The target is Stage V sporulation protein S, from the Terrabacteria group.

Target sequence: METLRVSGKSRPNAVAGAIAALLRTQGEVEVQAIGPAAVNQAVKAIAIARGYIVPDQLDLQTQPAFVKLDLEEEERTAVRFTIASYKTQ

Starting nanobody (VHH), numbered sequentially along the chain: QVQLQESGGGLVQPGGSLRLSCAASGFTFSKYLLYWVRQAPEKGLEWVSTIDQSGEFAYYKDSVKGRFTVSRDNAKNTLYLQMNSLKPEDAAQYYCATDGKNGYGALGYRGQGTQVTVSS

A model of the two together, with the target as the first chain:
Amino acid sequence: METLRVSGKSRPNAVAGAIAALLRTQGEVEVQAIGPAAVNQAVKAIAIARGYIVPDQLDLQTQPAFVKLDLEEEERTAVRFTIASYKTQ
Amino acid sequence: QVQLQESGGGLVQPGGSLRLSCAASGFTFSKYLLYWVRQAPEKGLEWVSTIDQSGEFAYYKDSVKGRFTVSRDNAKNTLYLQMNSLKPEDAAQYYCATDGKNGYGALGYRGQGTQVTVSS
């Protein structure tokens, strides 16, 4: 499963494009965000990605969770969004 | 009508470099996200990279980060992929793709592809 790290400076529509592409090609993707600004951009990107995949007869489900990341020998708490696509009827 | 044409593929040795190009026409290039995807024999279509409308933000599959660089030239309607430190697992048919015109799903338009072969 591919992992996208999102920052507070990430553009939601570009992240959404990557999410949509991964859902179409691999059916799943993980998004990680550290801090409130990054979480905001991640949630926006997920919402936008839903619109991108409608023409493909797809929608998505996501489960946010806390995760600890080991970044440059410092442990950080992040929000992880596991995302999977499913066919709509 | 939307057209995408990839070029720049070829045969290289491991560790070598290639620069792929994608010429686009039939839509307002600067308004759309662009993608590189690839397909190796006996494998499904695999996402490689995405670049935003301005070219300022790019996203990469983990296995190519630091080796591949996506860019776009909106004045020339051209998308590029600079591939360095190529590995045998990078061998594939490479496609550029776009969401296309409004309301069409992402990756709805894709070129014919260009072959990248990596062999020692």
């Amino acid at each position: 499963m591919e992992t996208l790290r999102v920052s507070g400076k990430s553009r939601p529509n570009a992240v959404a494009g990557a999410i949509a592409a991964l859902l179409r090609t691999q059916g799943e993707v993980e998004v990680q965000a550290i801090g409130p600004a990054a979480v905001n951009q991640a949630v926006k990107a997920i919402a936008i990605a839903r619109g991108y995949i409608v023409p493909d007869q797809l929608d998505l489900q996501t489960q946010p969770a806390f995760v600890k990341l080991d970044l440059e020998e410092e442990e950080r708490t992040a929000v992880r969004f596991t995302i999977a696509s499913y066919k709509t009827q | 009508q939307v057209q995408l044409q990839e070029s720049g593929g070829g045969l290289v040795q491991p560790g070598g470099s290639l620069r792929l190009s994608c010429a686009a026409s039939g839509f307002t290039f600067s308004k759309y996200l662009l993608y590189w995807v690839r397909q190796a024999p006996e494998k499904g279509l695999e996402w490689v990279s995405t670049i935003d409308q301005s070219g300022e933000f790019a996203y990469y599959k983990d296995s190519v980060k630091g080796r591949f660089t996506v860019s776009r030239d909106n004045a020339k309607n051209t998308l590029y992929l600079q591939m360095n430190s190529l590995k045998p697992e990078d061998a594939a048919q490479y496609y550029c793709a776009t969401d296309g015109k409004n309301g069409y799903g992402a990756l709805g338009y894709r070129g014919q592809g260009t072959q990248v072969t990596v062999s020692s």

All structures and binding effects here are computed, not measured.

The first mutant combines L33I, D52P and A106L, and its predicted affinity is lower than that of the starting design, which remains the incumbent. In that design, binder Leu33 in CDR1 rests against target Tyr52, Asp52 in CDR2 forms a salt bridge with target Arg11 and touches Ala14, and Ala106 in CDR3 has a backbone hydrogen bond to target Arg24. The mutant cannot be placed reliably on the target, and no single swap can be blamed.

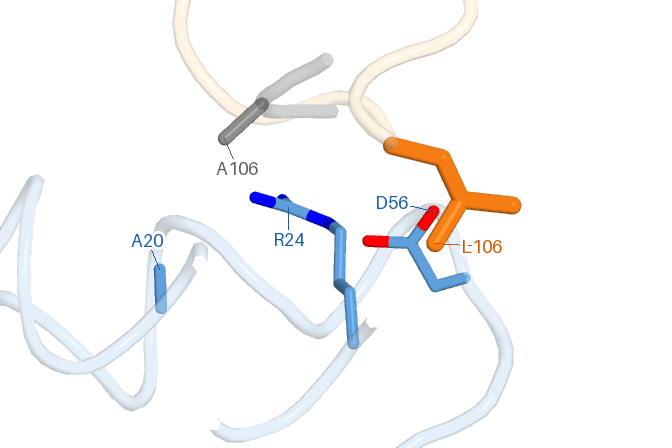
A106L is overlaid on the incumbent's pose, with the old side chain in gray, the new one in orange, and target Ala20, Arg24 and Asp56 in blue. Throughout, dashed lines are the polar contacts of just the one model drawn; the text goes by what most predictions agree on, which may be fewer bonds.

Pairing L33H with D52M is expected to reduce affinity sharply. Methionine cannot reproduce the salt bridge from binder Asp52 to target Arg11, and the leucine against target Tyr52 is replaced as well. With no dependable model of the complex, either could be responsible.

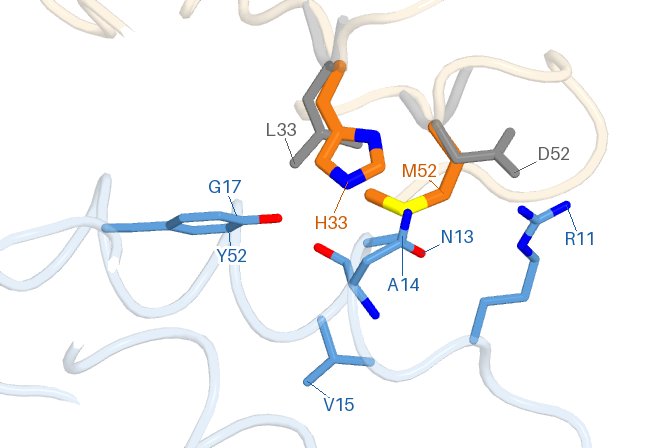
L33H and D52M are overlaid on the incumbent's pose near target Arg11, Asn13, Ala14 and Tyr52.

With N102S and Y104R in CDR3, predicted binding is greatly improved, and this mutant becomes the incumbent. Binder Tyr104 only grazes target Pro55, whereas Arg104 makes a backbone hydrogen bond to target Arg24. Binder Ala106 also gains packing against target Ala20 and a backbone hydrogen bond to Asp56. Binder position 102 has no stable contact before or after. The loop may be settling better as a whole, though the credit belongs to the pair.

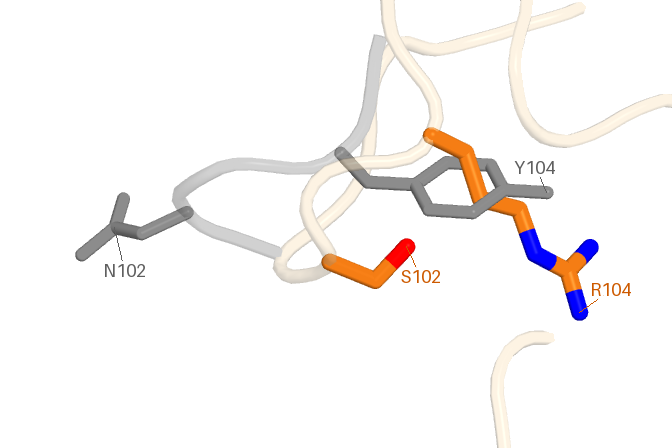
N102S and Y104R are shown with the old binder overlaid on the new pose and no target residue near enough to draw.

The predicted effect of Y59H, in CDR2, is negative. Both rings lie against target Ala14 and Val15, but histidine loses the tyrosine's hydrogen bond to target Ser10. A smaller, more polar ring may also be a poorer cover for this nonpolar patch of helix.

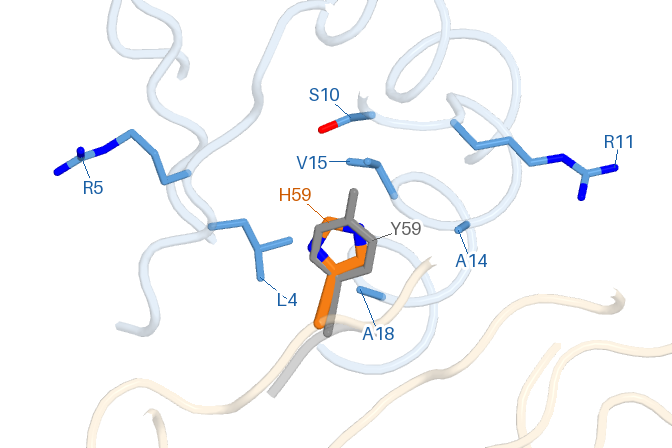
Y59H is shown with target Ser10, Ala14, Val15 and Ala18.

L33D is predicted to diminish binding severely. The leucine that meets target Tyr52 gives way to a short, charged side chain, and no credible pose emerges. A likely reason is the cost of stripping water from a carboxylate to set it against an aromatic ring.

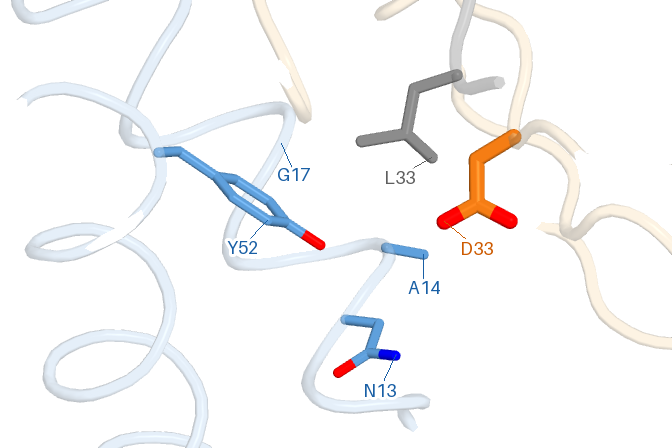
L33D appears beside target Asn13, Ala14, Gly17 and Tyr52.

D99T, in CDR3, is expected to enhance affinity and is carried forward. Binder Asp99 has no lasting contact, while Thr99 packs against target Gly17 and Tyr52 and makes a backbone hydrogen bond to Arg24. Shedding the negative charge plausibly lets this position approach an uncharged surface. The surroundings shift too: binder Val37 reaches target Thr25, Phe57 reaches target Ala14, and Trp47 trades packing on target Ala18 and Ala21 for a backbone hydrogen bond to Gln26. Binder Tyr35 loses touch with target Gly17.

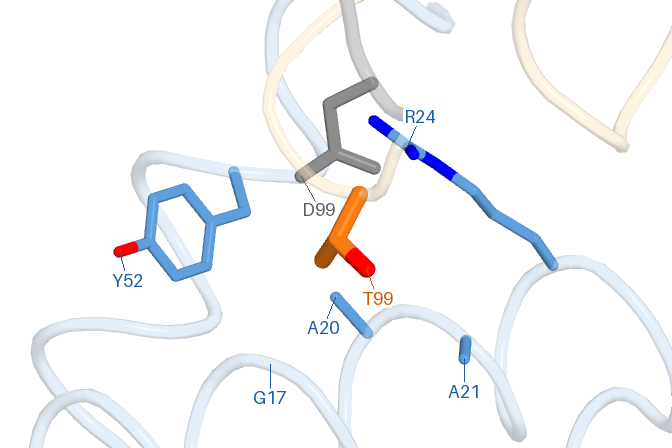
D99T is shown near target Gly17, Arg24 and Tyr52, with the old binder overlaid on the new pose.

For L33T, Y59T and K101Q together, predicted affinity is much lower. In the incumbent, binder Leu33 contacts target Asn13 and Tyr52, Tyr59 covers target Ala14, Val15 and Ala18, and Lys101 has a backbone hydrogen bond to target Arg24. The threonines offer less nonpolar surface, which may matter, but the mutant's placement is too uncertain to tell.

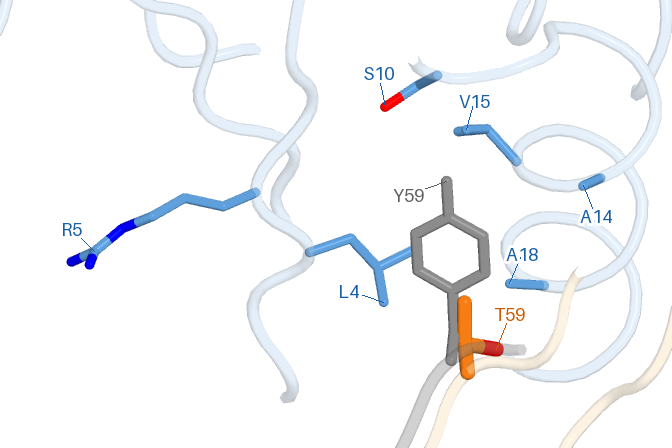
Y59T is drawn with target Ala14, Val15 and Ala18.

T98E leaves predicted binding essentially unchanged, so the incumbent stays. The backbone hydrogen bond from binder Thr98 to target Arg24 fades to a glancing contact. Binder Thr99 also loses target Gly17 while Trp47 regains target Ala21, and these shifts may roughly cancel.

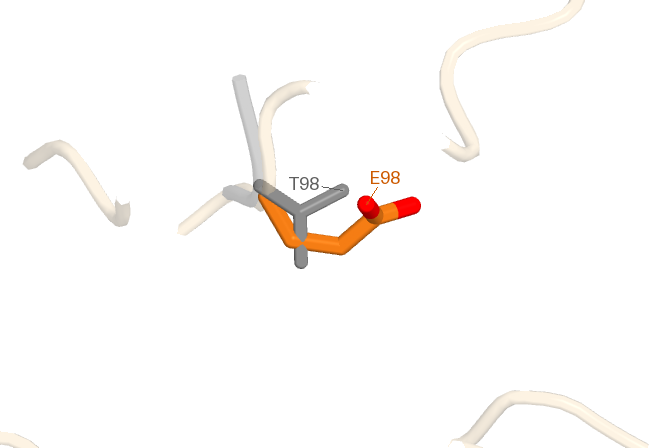
T98E is shown with no target residue close enough to draw.

The CDR3 swaps G100W and G105R have a strongly negative predicted effect. Binder Trp100 packs against target Tyr52, which the glycine only brushes, but Arg105 finds no steady partner and binder Phe57 loses target Ala14. These modest changes hardly explain the drop. Replacing both glycines may restrict the shapes the loop can take.

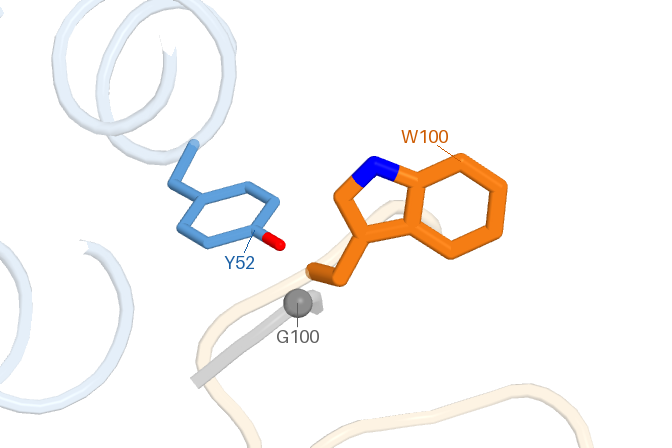
G100W is shown next to target Tyr52.

Combining F57L, Y59L and K101E is expected to reduce affinity greatly. This removes the binder's aromatic rings over target Arg11, Ala14, Val15 and Ala18, and reverses the charge of a residue that has a backbone hydrogen bond to target Arg24. There is no trustworthy pose to help separate the effects.

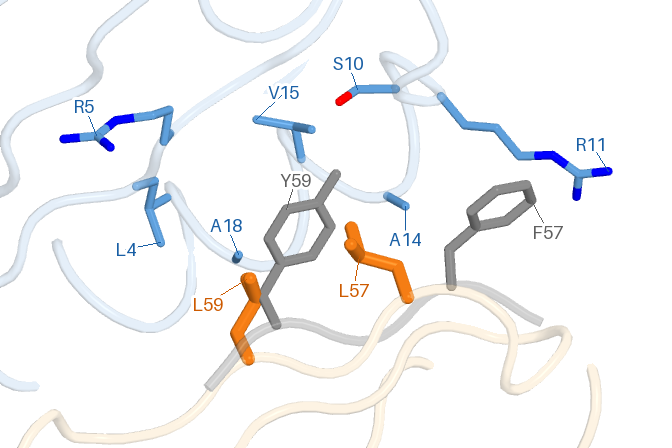
F57L and Y59L appear with target Arg11, Ala14, Val15 and Ala18.

With D52F alone, predicted binding is heavily reduced. Binder Asp52 sits against target Ala14 in the incumbent, while the mutant has no well-defined binding position. The spot probably lacks room for a phenyl ring, and an acid may better suit nearby target Arg11.

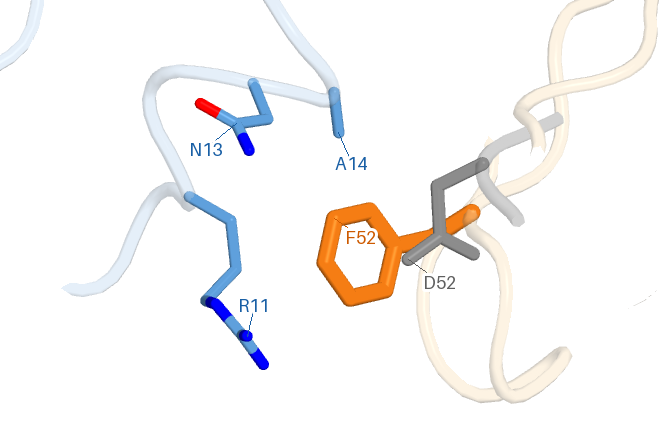
D52F is shown with target Arg11, Asn13 and Ala14.

L33F is predicted to diminish binding. The ring keeps the leucine's contacts with target Asn13 and Tyr52 and adds Ala14 and Gly17. However, binder Gln53 loses its hydrogen bond to target Asn13, Thr50 loses target Gly17, and Trp47 shifts from target Leu4 to Glu2. The bulkier residue seems to gain contact at its neighbors' expense.

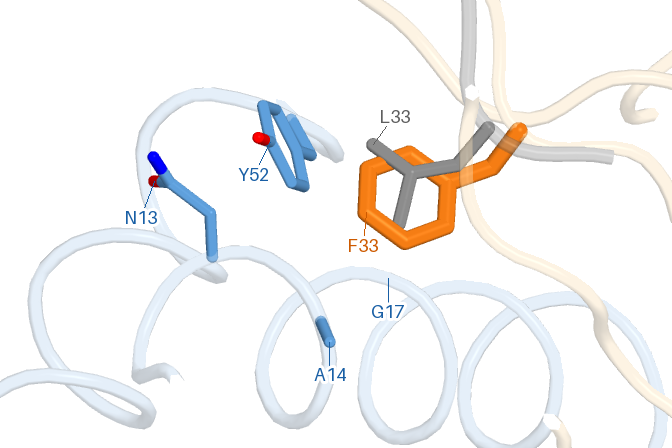
L33F is drawn among target Asn13, Ala14, Gly17 and Tyr52.

A mutant carrying D52P, S102N and L107F has far lower predicted affinity. Binder Pro52 still meets target Ala14, and Phe107 gains packing against target Arg24 and Thr25, but Asn102 lacks the contact that Ser102 now makes with target Pro55. Also gone are binder Gln53's hydrogen bond to target Asn13 and the packing of binder Trp47 and Phe57 against target Leu4 and Ala14, respectively. Proline may distort CDR2, although its effect is not isolated.

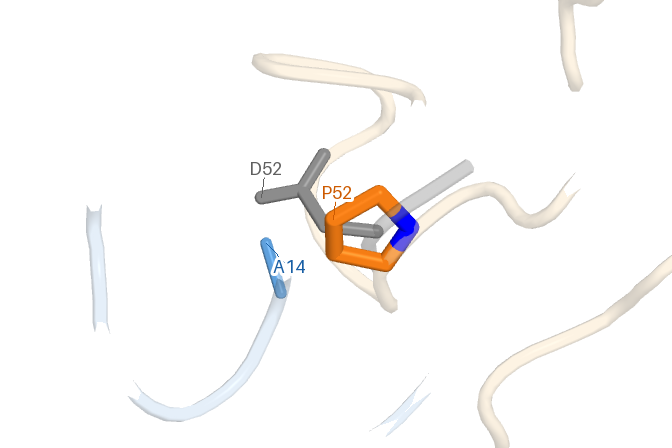
D52P is shown beside target Ala14.

Together, L33H, F57D and Y59I are predicted to boost binding, and all three enter the incumbent. Binder His33 keeps contact with target Asn13 and Tyr52, adds Gly17, and hydrogen bonds to the Asn13 backbone. Binder Asp57 retains packing against target Arg11 and Ala14 while adding a salt bridge to the arginine. Binder Ile59 covers the same nonpolar patch as the tyrosine. Elsewhere, binder Trp47 gains target Glu2, and Thr99 moves from target Gly17 to Ala21. The new polar pairings plausibly help, and since histidine is accommodated here, D52M looks the likelier culprit in the earlier L33H mutant.

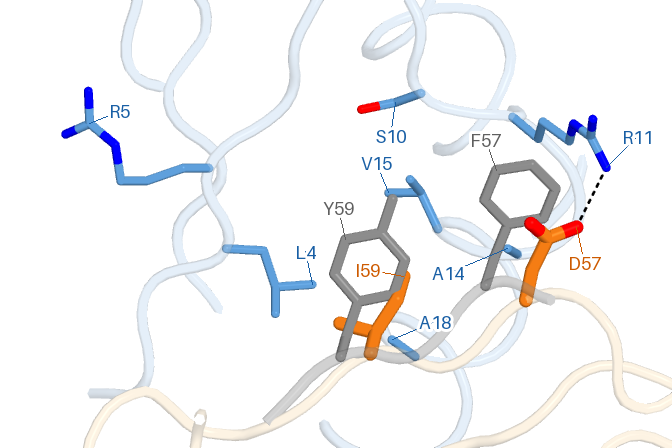
F57D and Y59I are shown with target Arg11, Ala14, Val15 and Ala18.

After H33L and I59L, predicted affinity is about level, and neither swap is kept. Binder Leu59 covers target Ala14, Val15 and Ala18 just as isoleucine does, while Leu33 retains only target Tyr52. Binder Trp47 gains target Ala18, and binder Asp57 and Thr99 lose some packing. The histidine's hydrogen bond therefore appears dispensable.

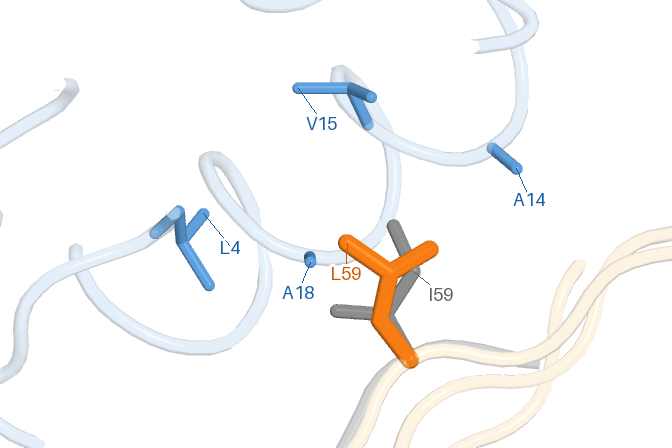
I59L appears with target Leu4, Ala14, Val15 and Ala18.

The predicted effect of G100Y is neutral, so glycine stays. Binder Gly100 skims target Arg24, Tyr52 and Pro55, whereas the tyrosine only skims Arg24, and binder Thr99 loses target Ala21. A large ring apparently fits here without adding useful contact.

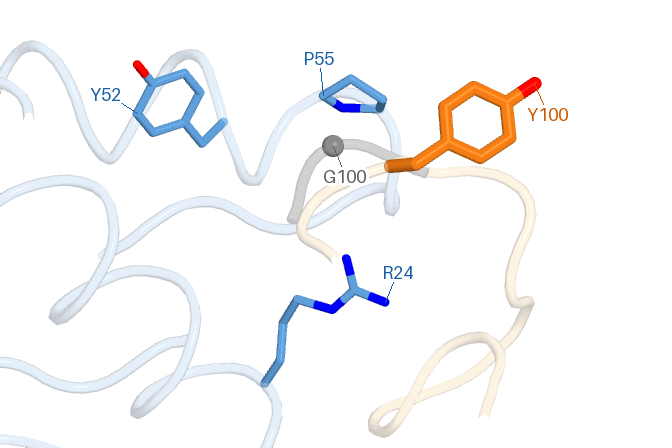
G100Y is shown with target Arg24, Tyr52 and Pro55.

D57E with T99K is expected to leave affinity much the same, and the incumbent holds. Binder Glu57 still packs against target Arg11 and Ala14 but lacks the salt bridge, and Lys99 gives up target Ala21 for faint contact with Arg24 and Asp56. A backbone hydrogen bond from binder Gly100 to target Asp56 appears as the one from binder Thr98 to target Arg24 disappears, perhaps offsetting part of the loss.

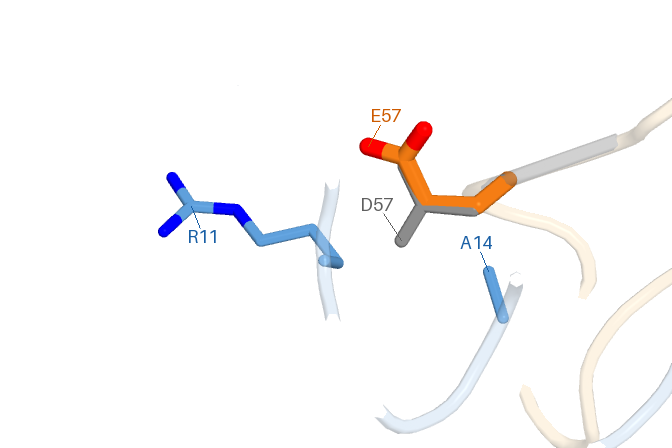
D57E is drawn beside target Arg11 and Ala14.

Predicted binding is sharply reduced for Y35L plus G100I. Binder Tyr35 in CDR1 rests on target Ala21 in the incumbent, and the mutant yields no reliable complex. Since binder position 100 tolerates tyrosine, suspicion falls on the loss of Tyr35, though a beta-branched isoleucine could also strain CDR3.

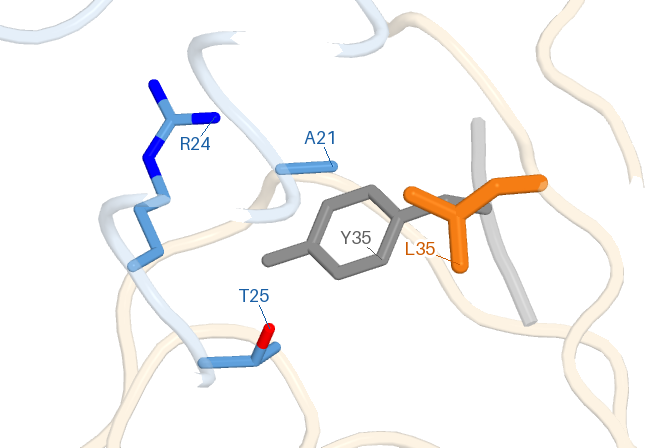
Y35L is shown with target Ala21, Arg24 and Thr25.

G100D and S102R are jointly predicted to diminish binding substantially. Binder Asp100 only grazes target Pro55, and Arg102 loses the serine's packing against that proline. Binder Thr98's backbone hydrogen bond to target Arg24 and Thr99's contact with target Ala21 also vanish, suggesting that CDR3 sits less snugly.

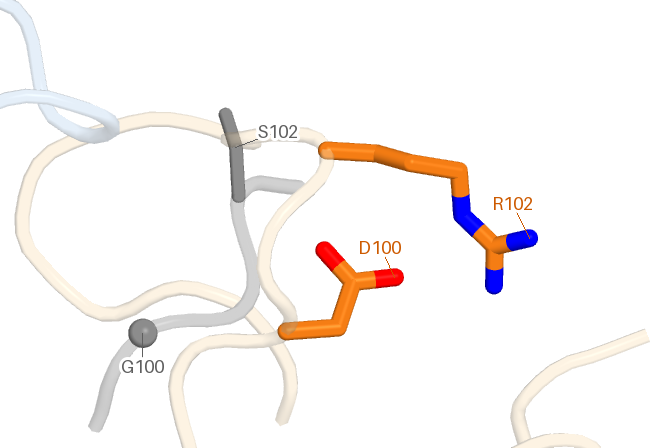
G100D and S102R are shown with the old binder overlaid on the new pose and no target residue within drawing range.

The best design overall carries L33H, F57D, Y59I, D99T, N102S and Y104R, and its predicted affinity is far higher than that of the start, with a confidently modelled interface.

Final sequence: QVQLQESGGGLVQPGGSLRLSCAASGFTFSKYHLYWVRQAPEKGLEWVSTIDQSGEDAIYKDSVKGRFTVSRDNAKNTLYLQMNSLKPEDAAQYYCATTGKSGRGALGYRGQGTQVTVSS

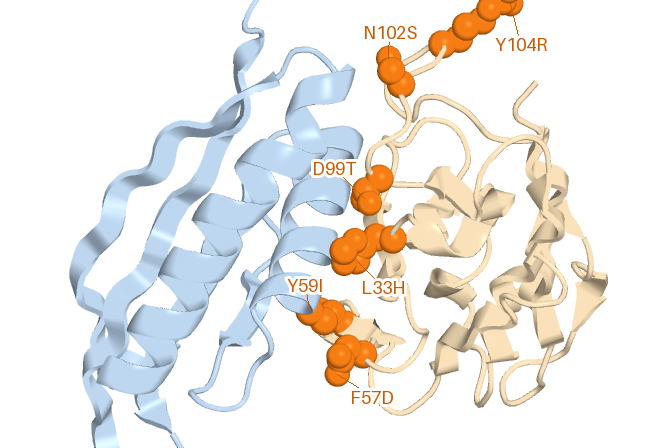
The whole final complex shows the target in pale blue and the binder in pale orange, with side chains that differ from the start as orange spheres.

The predictions favor a binder that covers the target's alanine-rich helix from Asn13 to Gln26 and offers polar partners at its edges. Binder position 33 suits histidine or leucine against target Tyr52. Position 59 suits a largely nonpolar side chain such as isoleucine or leucine over target Ala14, Val15 and Ala18, alongside an acidic residue at binder position 57 facing target Arg11. Binder Tyr35, Val37, Trp47 and Thr50 supply further packing, Gln53 hydrogen bonds to target Asn13 and Tyr52, and Lys61 pairs with target Glu2, though none of these is tested alone. In CDR3, which lies by target Ala21, Arg24 and Pro55, the models prefer threonine to aspartate at 99 and favor Ser102 together with Arg104.

The predictions argue against aspartate or phenylalanine at binder position 33, histidine at 59, and phenylalanine at 52, where every mutant that replaces the aspartate fares worse. They also counsel caution with paired changes around Gly100, and with bulk that gains local contact while disturbing the rest of the interface.